# Substitutions in a minibinder against a cytochrome c domain-containing protein

The target is a cytochrome c domain-containing protein. The site is a largely helical surface, with nonpolar side chains bordered by acidic ones and a loop.

Target sequence: MRIFGAVALAAVALASPAAAQSSPFSEPPAPRAGQYSDTSSPTLGDIMLTTQLRHIKVWFAGRTGNWRLLQHEVATLQDTLIRAALLYQGIPIEEVTKVDKPVMALIEAAKDKDSAKFQAAYGELNNACNSCHKAGGVEFIRIQTPNASPFGDQAYPSPPQ

Starting binder: MKSKREEYREAFDAIVEEAREILARADDDGSGPSDFMLKLMVVKIARKPPSLEFRQFVADSLQ

Folding the sequences together gives this model.
Amino acid sequence: MRIFGAVALAAVALASPAAAQSSPFSEPPAPRAGQYSDTSSPTLGDIMLTTQLRHIKVWFAGRTGNWRLLQHEVATLQDTLIRAALLYQGIPIEEVTKVDKPVMALIEAAKDKDSAKFQAAYGELNNACNSCHKAGGVEFIRIQTPNASPFGDQAYPSPPQ
Amino acid sequence: MKSKREEYREAFDAIVEEAREILARADDDGSGPSDFMLKLMVVKIARKPPSLEFRQFVADSLQ
């Protein structure tokens, strides 16, 4: 009984490609699921939820003319996309690059304080979001201009001078 | 003997320089790449190395 338990543990160790570990020129064995799992690694869904929250705040910042908040939130949105693309290798980089021009246009609209330019650039951002979702086989996740803010505790207009 | 963090920093710096060179060759109008495009090029290069631990180091370094 106890010899069987020790054999089972040795069998688990032998299930690792020991031949790959026995030579300095061998590739290391492929990591097993869970063994390389890190509790600090977010799921792609967790990252995209964060991206979604920033996407909402960009809209209300721009609609209320809080141009500093808009620039802050759109930069943070880009950072969440960089993290997603780095951690999830199935994300097509060429689709993520489509976010660059809409974001540059949003930043330009903020510098110009131009609401029409902002609204046009925001529409193009939505197109880039949906293009990537289609390419990733998740077209049923469709991004649109938000109807309302879920952040009842945030005042979007800039504080008075 | 270099620590793992020192090896990662050196690898990251080399990738950043490679990314800058690639984007500089593609720069049609001399405006330079956005910070976002530079970070995406770093990601594209860094995906080829294998370890989740290194990719996490890159993620932290790009913040």

Structures and binding effects here all come from computation, and none is measured.

The binder has 63 residues, so higher numbers always belong to the target. Initially, its second helix lays Phe36, Leu40 and Val43 along target Ile82, Val96 and Leu86, while Arg47 reaches the loop around Gln89. Each round is compared with the parent sequence, the best design so far.

## Round 1: V43L/D60W

What do larger nonpolar residues at 43 and 60 do? They are predicted to improve binding and are kept. Leu43 meets target Ala85 and Leu86, as valine did, and position 60 still has no lasting contact. The binder shifts, adding contacts with Leu81 and Ile93 but losing Lys39's salt bridge to Asp79. Neither substitution can be credited alone.

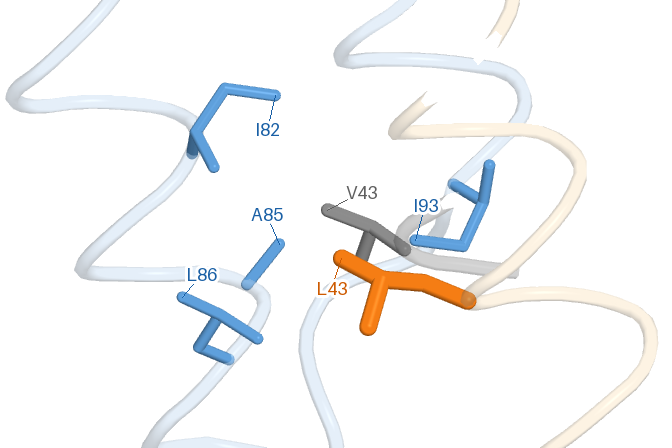
V43L beside target Ala85, Leu86 and Ile93, with the old side chain gray, the new one orange and target residues blue. Each close-up shows one of several predicted models, with close polar atoms joined by dashes; some don't hold up in repeat predictions, and the text doesn't count them.

## Round 2: M37V/P49N

How does valine at 37 fare alongside asparagine in the loop? The predicted effect is positive, and both carry forward. Val37 keeps methionine's contact with target Asp100 but loses Thr97, while position 49 makes no stable contact before or after. These contacts do not explain the gain.

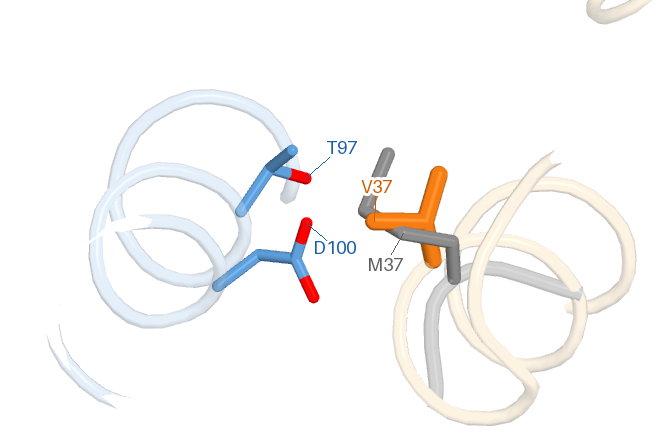
M37V beside target Thr97 and Asp100.

## Round 3: R47T

Can threonine replace the binder's Arg47? The substitution is expected to hurt and is dropped. Arginine hydrogen-bonds to the target backbone at Ala85, Tyr88, Gln89 and Ile91, whereas threonine merely rests against Gln89. It is probably too short to reach those groups.

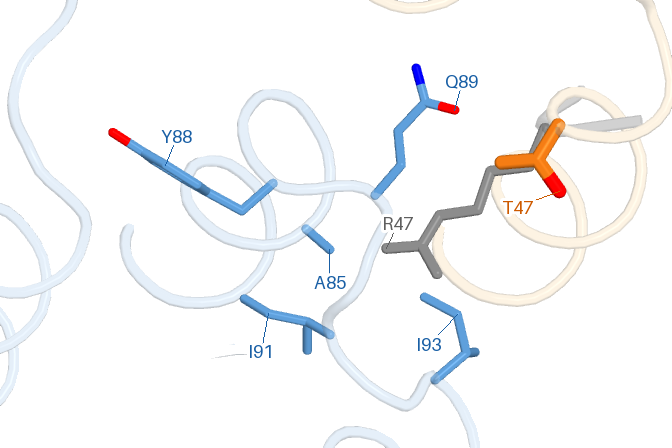
R47T beside target Ala85, Tyr88, Gln89 and Ile91.

## Round 4: V37I/K39N

What follows from enlarging position 37 and removing the charge at 39? This variant is expected to be a much weaker binder, so the parent sequence stays. Ile37 adds contact with target Thr97, and Asn39 touches Ile82 as lysine did. Losing a positive charge near Asp79 might matter, although the parent has no salt bridge there.

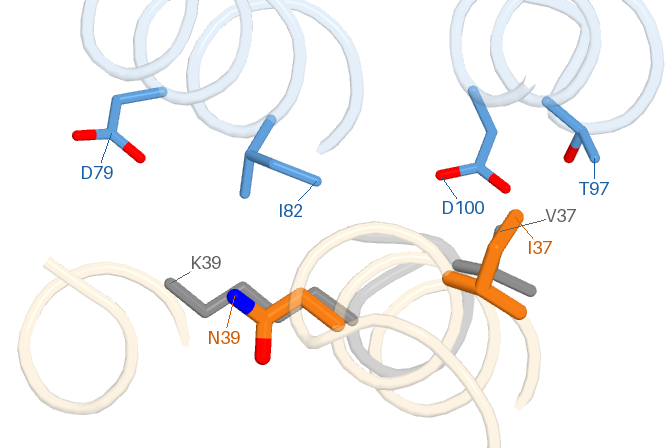
V37I/K39N beside target Asp79, Ile82, Thr97 and Asp100.

## Round 5: V58A

Does trimming a side chain on the third helix matter? It is predicted to be helpful, and Ala58 joins the parent sequence. Neither residue holds a lasting target contact at this stage. Alanine favors helices more than valine does, which may contribute, but the contacts offer no explanation.

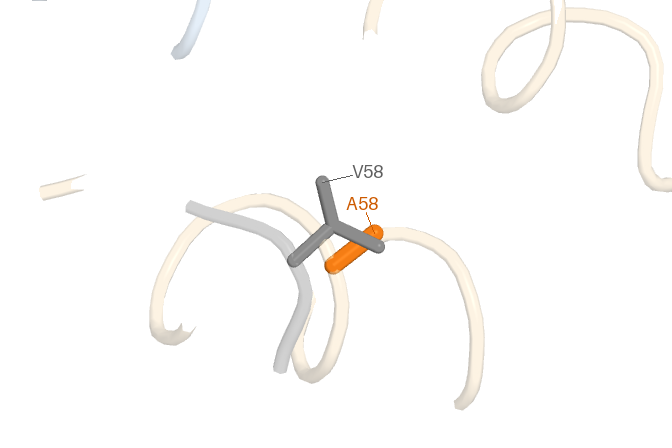
V58A, with no target residue close enough to draw.

## Round 6: F36W/Q63K

What about a larger ring at 36 and a terminal lysine? The predicted effect is strongly negative, and both are discarded. Trp36 keeps phenylalanine's neighbors and adds a hydrogen bond to the target's Gln78 backbone, but binder Ser34 loses its bond to Asp100. Position 63, which grazed Leu86, now places a positive charge near target Arg32. Either change could be responsible.

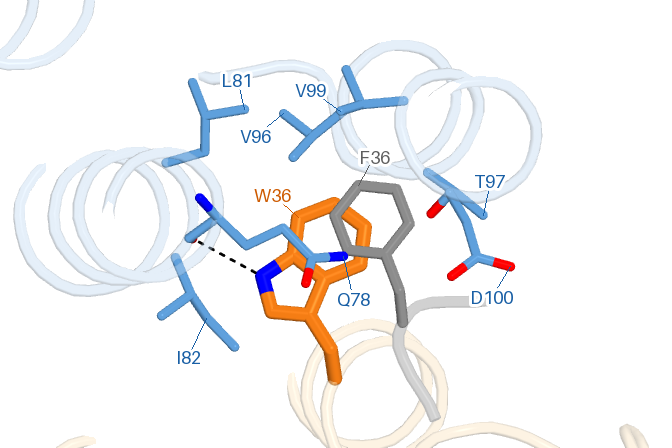
F36W beside target Gln78, Leu81, Ile82, Val99 and Asp100.

## Round 7: L40H/R47Y

How do histidine at 40 and tyrosine at 47 perform? They are predicted to impair binding severely and are rejected. His40 hydrogen-bonds to target Thr97 and Asp100 but gives up leucine's contacts with Ile82 and Ile93. Tyr47 loses arginine's network, bonding to Gln89 only through its own backbone. The new polar contacts apparently cannot cover these losses.

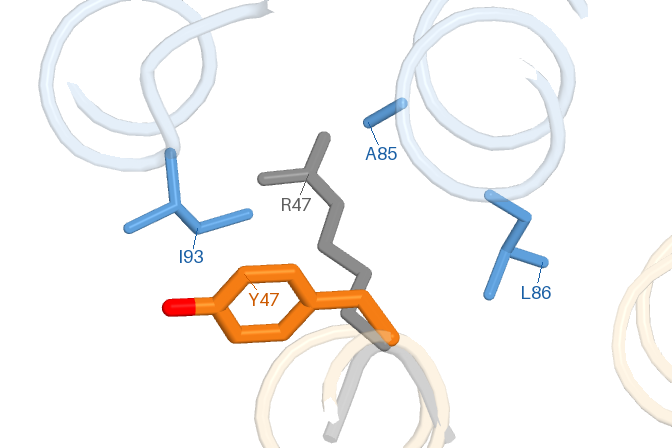
R47Y beside target Ala85, Leu86 and Ile93, with the old binder laid onto the new pose.

## Round 8: V37M/L43V

What happens when positions 37 and 43 revert? The pair is predicted to be harmless but no better, so the parent sequence stands. Met37 regains target Thr97, and Val43 loses Ile93. Binder Lys39 recovers its salt bridge to Asp79 while Lys44 loses one to Glu94, so gains and losses may cancel.

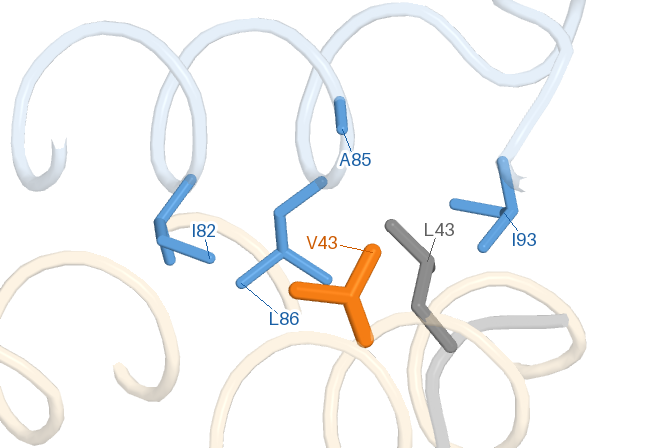
L43V beside target Ala85, Leu86 and Ile93.

## Round 9: F36Y/R47Q

How do tyrosine at 36 and glutamine at 47 work together? The predicted effect is neutral, and neither is adopted. Tyr36 hydrogen-bonds to target Asp100 but loses Leu81, Val96 and Val99, and binder Ser34 releases Asp100. Gln47 preserves part of arginine's network, bonding to the backbone of Ala85 and Ile91.

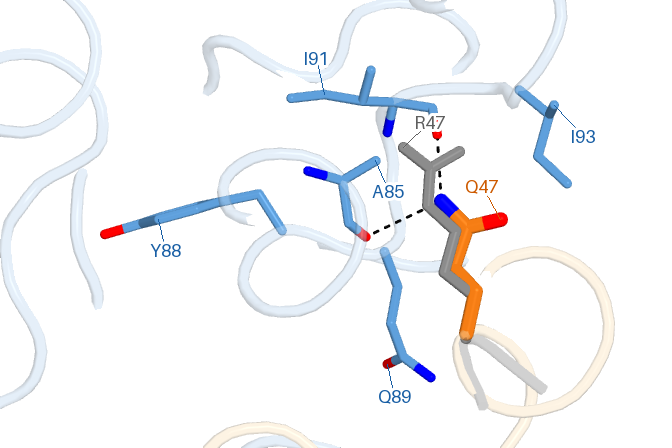
R47Q beside target Ala85, Gln89 and Ile91, with the old binder laid onto the new pose.

## Round 10: R47Q

And glutamine at 47 by itself? This is predicted to be harmful, so arginine stays. Gln47 touches target Gln89 but makes none of arginine's hydrogen bonds. The contrast with round 9 suggests that this shorter side chain reaches the backbone only when other residues position it suitably.

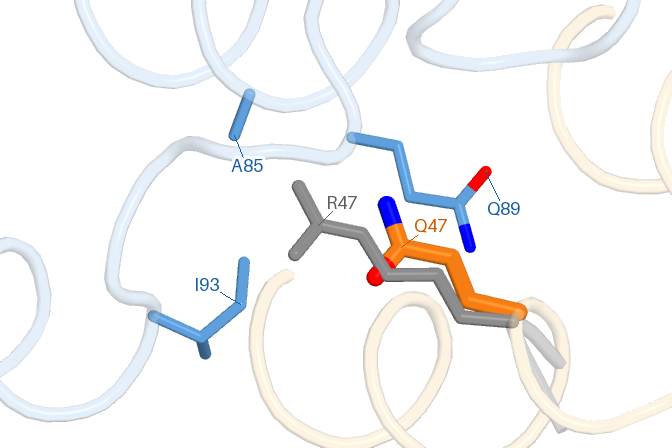
R47Q beside target Ala85, Gln89 and Ile93, with the old binder laid onto the new pose.

## Round 11: V37Y/K44Y

What do tyrosines at 37 and 44 bring? They are expected to hurt badly and are dropped. Position 37 moves from target Asp100 to Met104, and position 44 trades its Glu94 salt bridge for hydrogen bonds to Thr97 and Asp100. The binder sits in a different pose, perhaps because the original cannot accommodate both rings.

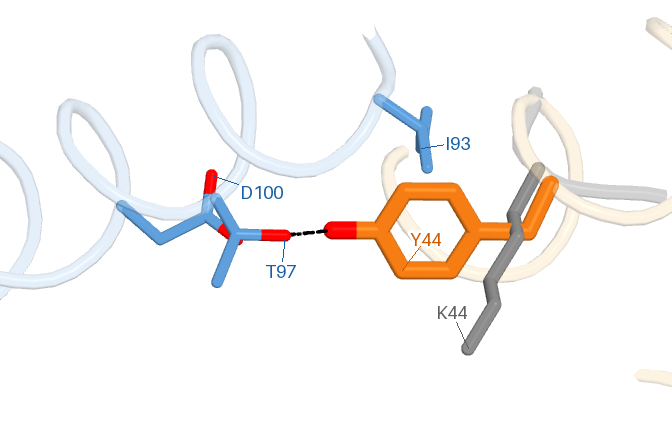
K44Y beside target Ile93, Thr97 and Asp100, with the old binder laid onto the new pose.

## Round 12: L43A/R47Q

How does Gln47 fare with alanine one helical turn away? The result is expected to be a stronger binder and becomes the parent sequence. Ala43 keeps target Ala85 and Leu86 but loses Ile93. Gln47 bonds to the backbone of Ala85, Tyr88 and Ile91, and binder Arg55 gains bonds to the backbone of Leu86 and Leu87.

Only Ala43 separates this variant from round 10, so it accounts for that difference, plausibly by letting the shorter glutamine approach the loop.

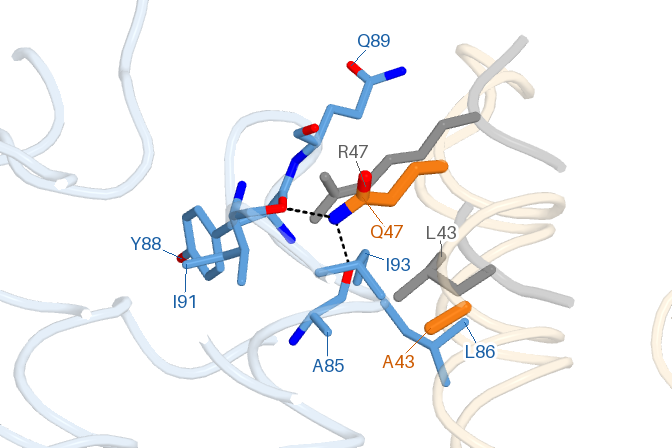
L43A/R47Q beside target Ala85, Leu86, Tyr88, Gln89 and Ile91.

## Round 13: L40I

Is isoleucine interchangeable with the binder's Leu40? The predicted effect is negative, and leucine remains. Ile40 retains target Ile82 and Val96 but loses Thr97, while Gln47 loses its bond to Ile91. Branching nearer the backbone seems to fit this patch less well.

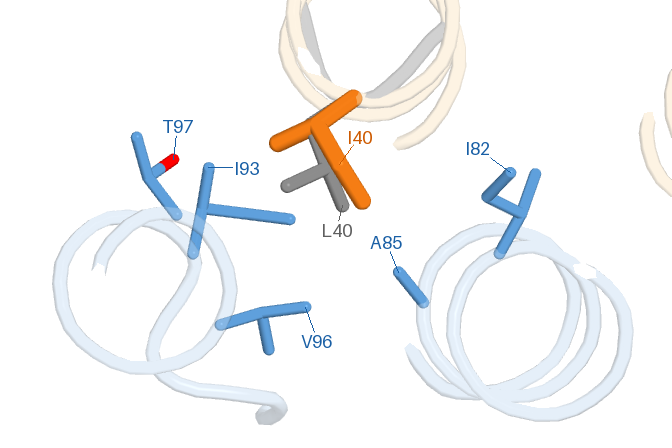
L40I beside target Ile82, Val96 and Thr97.

## Round 14: V37F

What does phenylalanine do at 37? It is predicted to impair binding and is not kept. The ring adds target Thr97 to valine's Asp100 contact, but binder Phe36 loses Leu81 and Ala43 loses Ala85. Despite some gains elsewhere, its bulk may unsettle the neighboring packing.

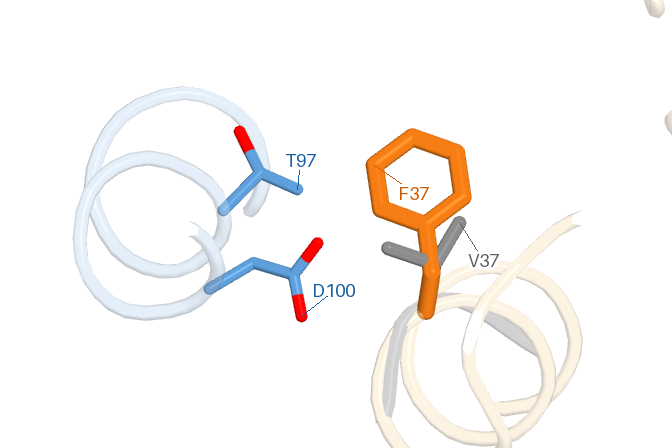
V37F beside target Thr97 and Asp100, with the old binder laid onto the new pose.

## Round 15: V37I/L40E

How does isoleucine at 37 combine with an acid at 40? The pair is predicted to be very harmful and is rejected. Ile37 only brushes target Asp100. Glu40 abandons leucine's contacts with Ile82 and Val96 and brings negative charge near Asp100. Repulsion and lost packing are plausible causes, though Ile37 may share the blame.

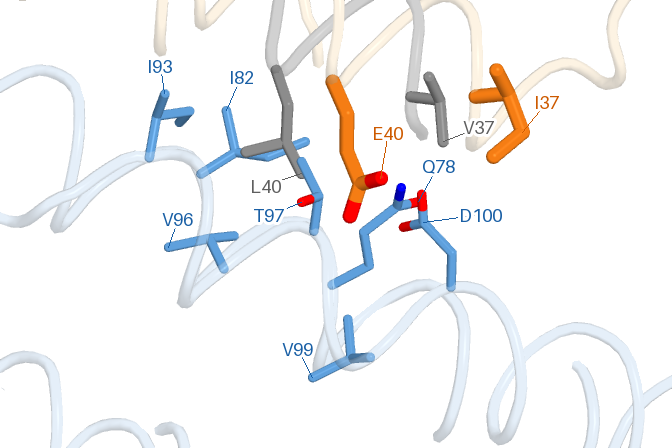
V37I/L40E beside target Ile82, Val96, Thr97 and Asp100.

## Round 16: F36A/R55N

What comes of shortening positions 36 and 55? A much weaker binder is expected, so the parent sequence stays. Ala36 keeps only target Gln78 from the ring's broad footprint. Asn55 hardly reaches Leu86 and loses arginine's backbone hydrogen bonds. Both losses probably matter, but their shares cannot be separated.

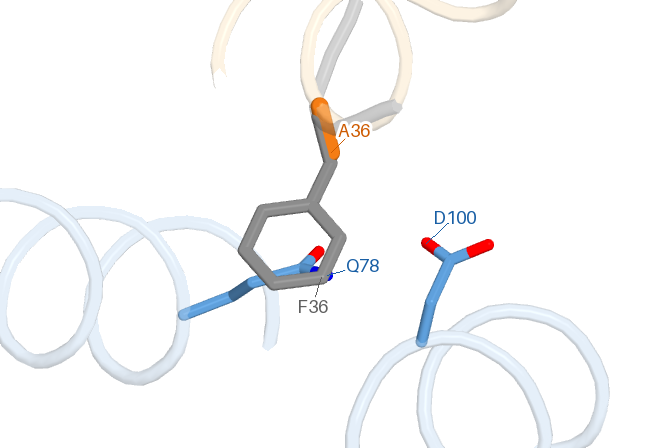
F36A beside target Gln78 and Asp100, with the old binder laid onto the new pose.

## Round 17: Y8D

Does an acid on the first helix change anything? The predicted effect is negligible, and Tyr8 stays. Neither side chain makes lasting contact with the target, consistent with a position outside the interface.

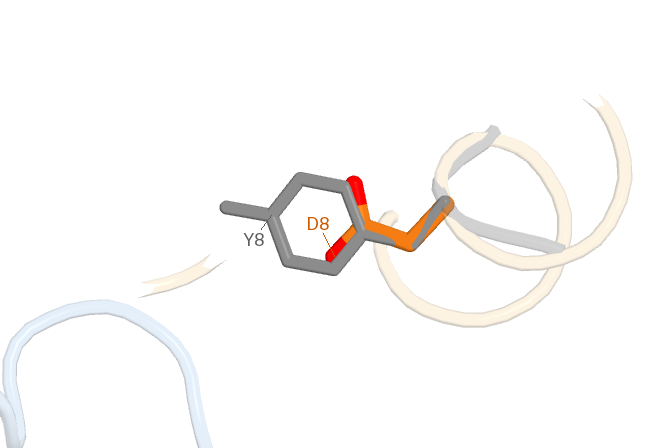
Y8D, with no target residue close enough to draw.

## The resulting design

The best design comes from round 12 and carries M37V/V43A/R47Q/P49N/V58A/D60W relative to the start. It is expected to be a much stronger binder than the starting design, and its interface is modelled with confidence.

Final sequence: MKSKREEYREAFDAIVEEAREILARADDDGSGPSDFVLKLMVAKIAQKNPSLEFRQFAAWSLQ

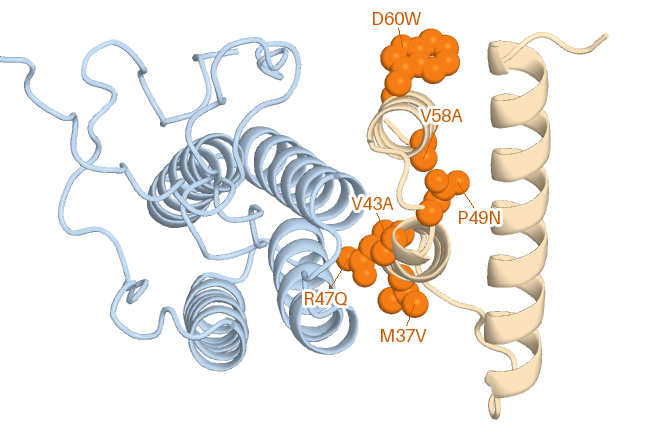
The final complex, with the target pale blue, the binder pale orange and side chains that differ from the start as orange spheres.

## What this target wants

The predictions favor nonpolar cover around target Ile82, supplied by binder Phe36 and Leu40. Leucine fares better than isoleucine at 40. Tyrosine at 36 is tolerated alongside Gln47, whereas tryptophan and alanine appear only in unfavorable pairs.

They also favor hydrogen-bond donors that reach the target backbone from Ala85 to Ile91. Arginine at 47 serves with leucine or valine at 43, but glutamine paired with Ala43 does best. Binder Arg55 bonds to the same stretch, while Ser34 and Lys44 engage target Asp100 and Glu94. Alanine is preferred to valine at 58.

The predictions argue against aromatic bulk at 37 and threonine at 47 and, less certainly because they come paired with other substitutions, against histidine or glutamate at 40. Added contacts are a poor guide when they displace existing nonpolar packing or backbone hydrogen bonds.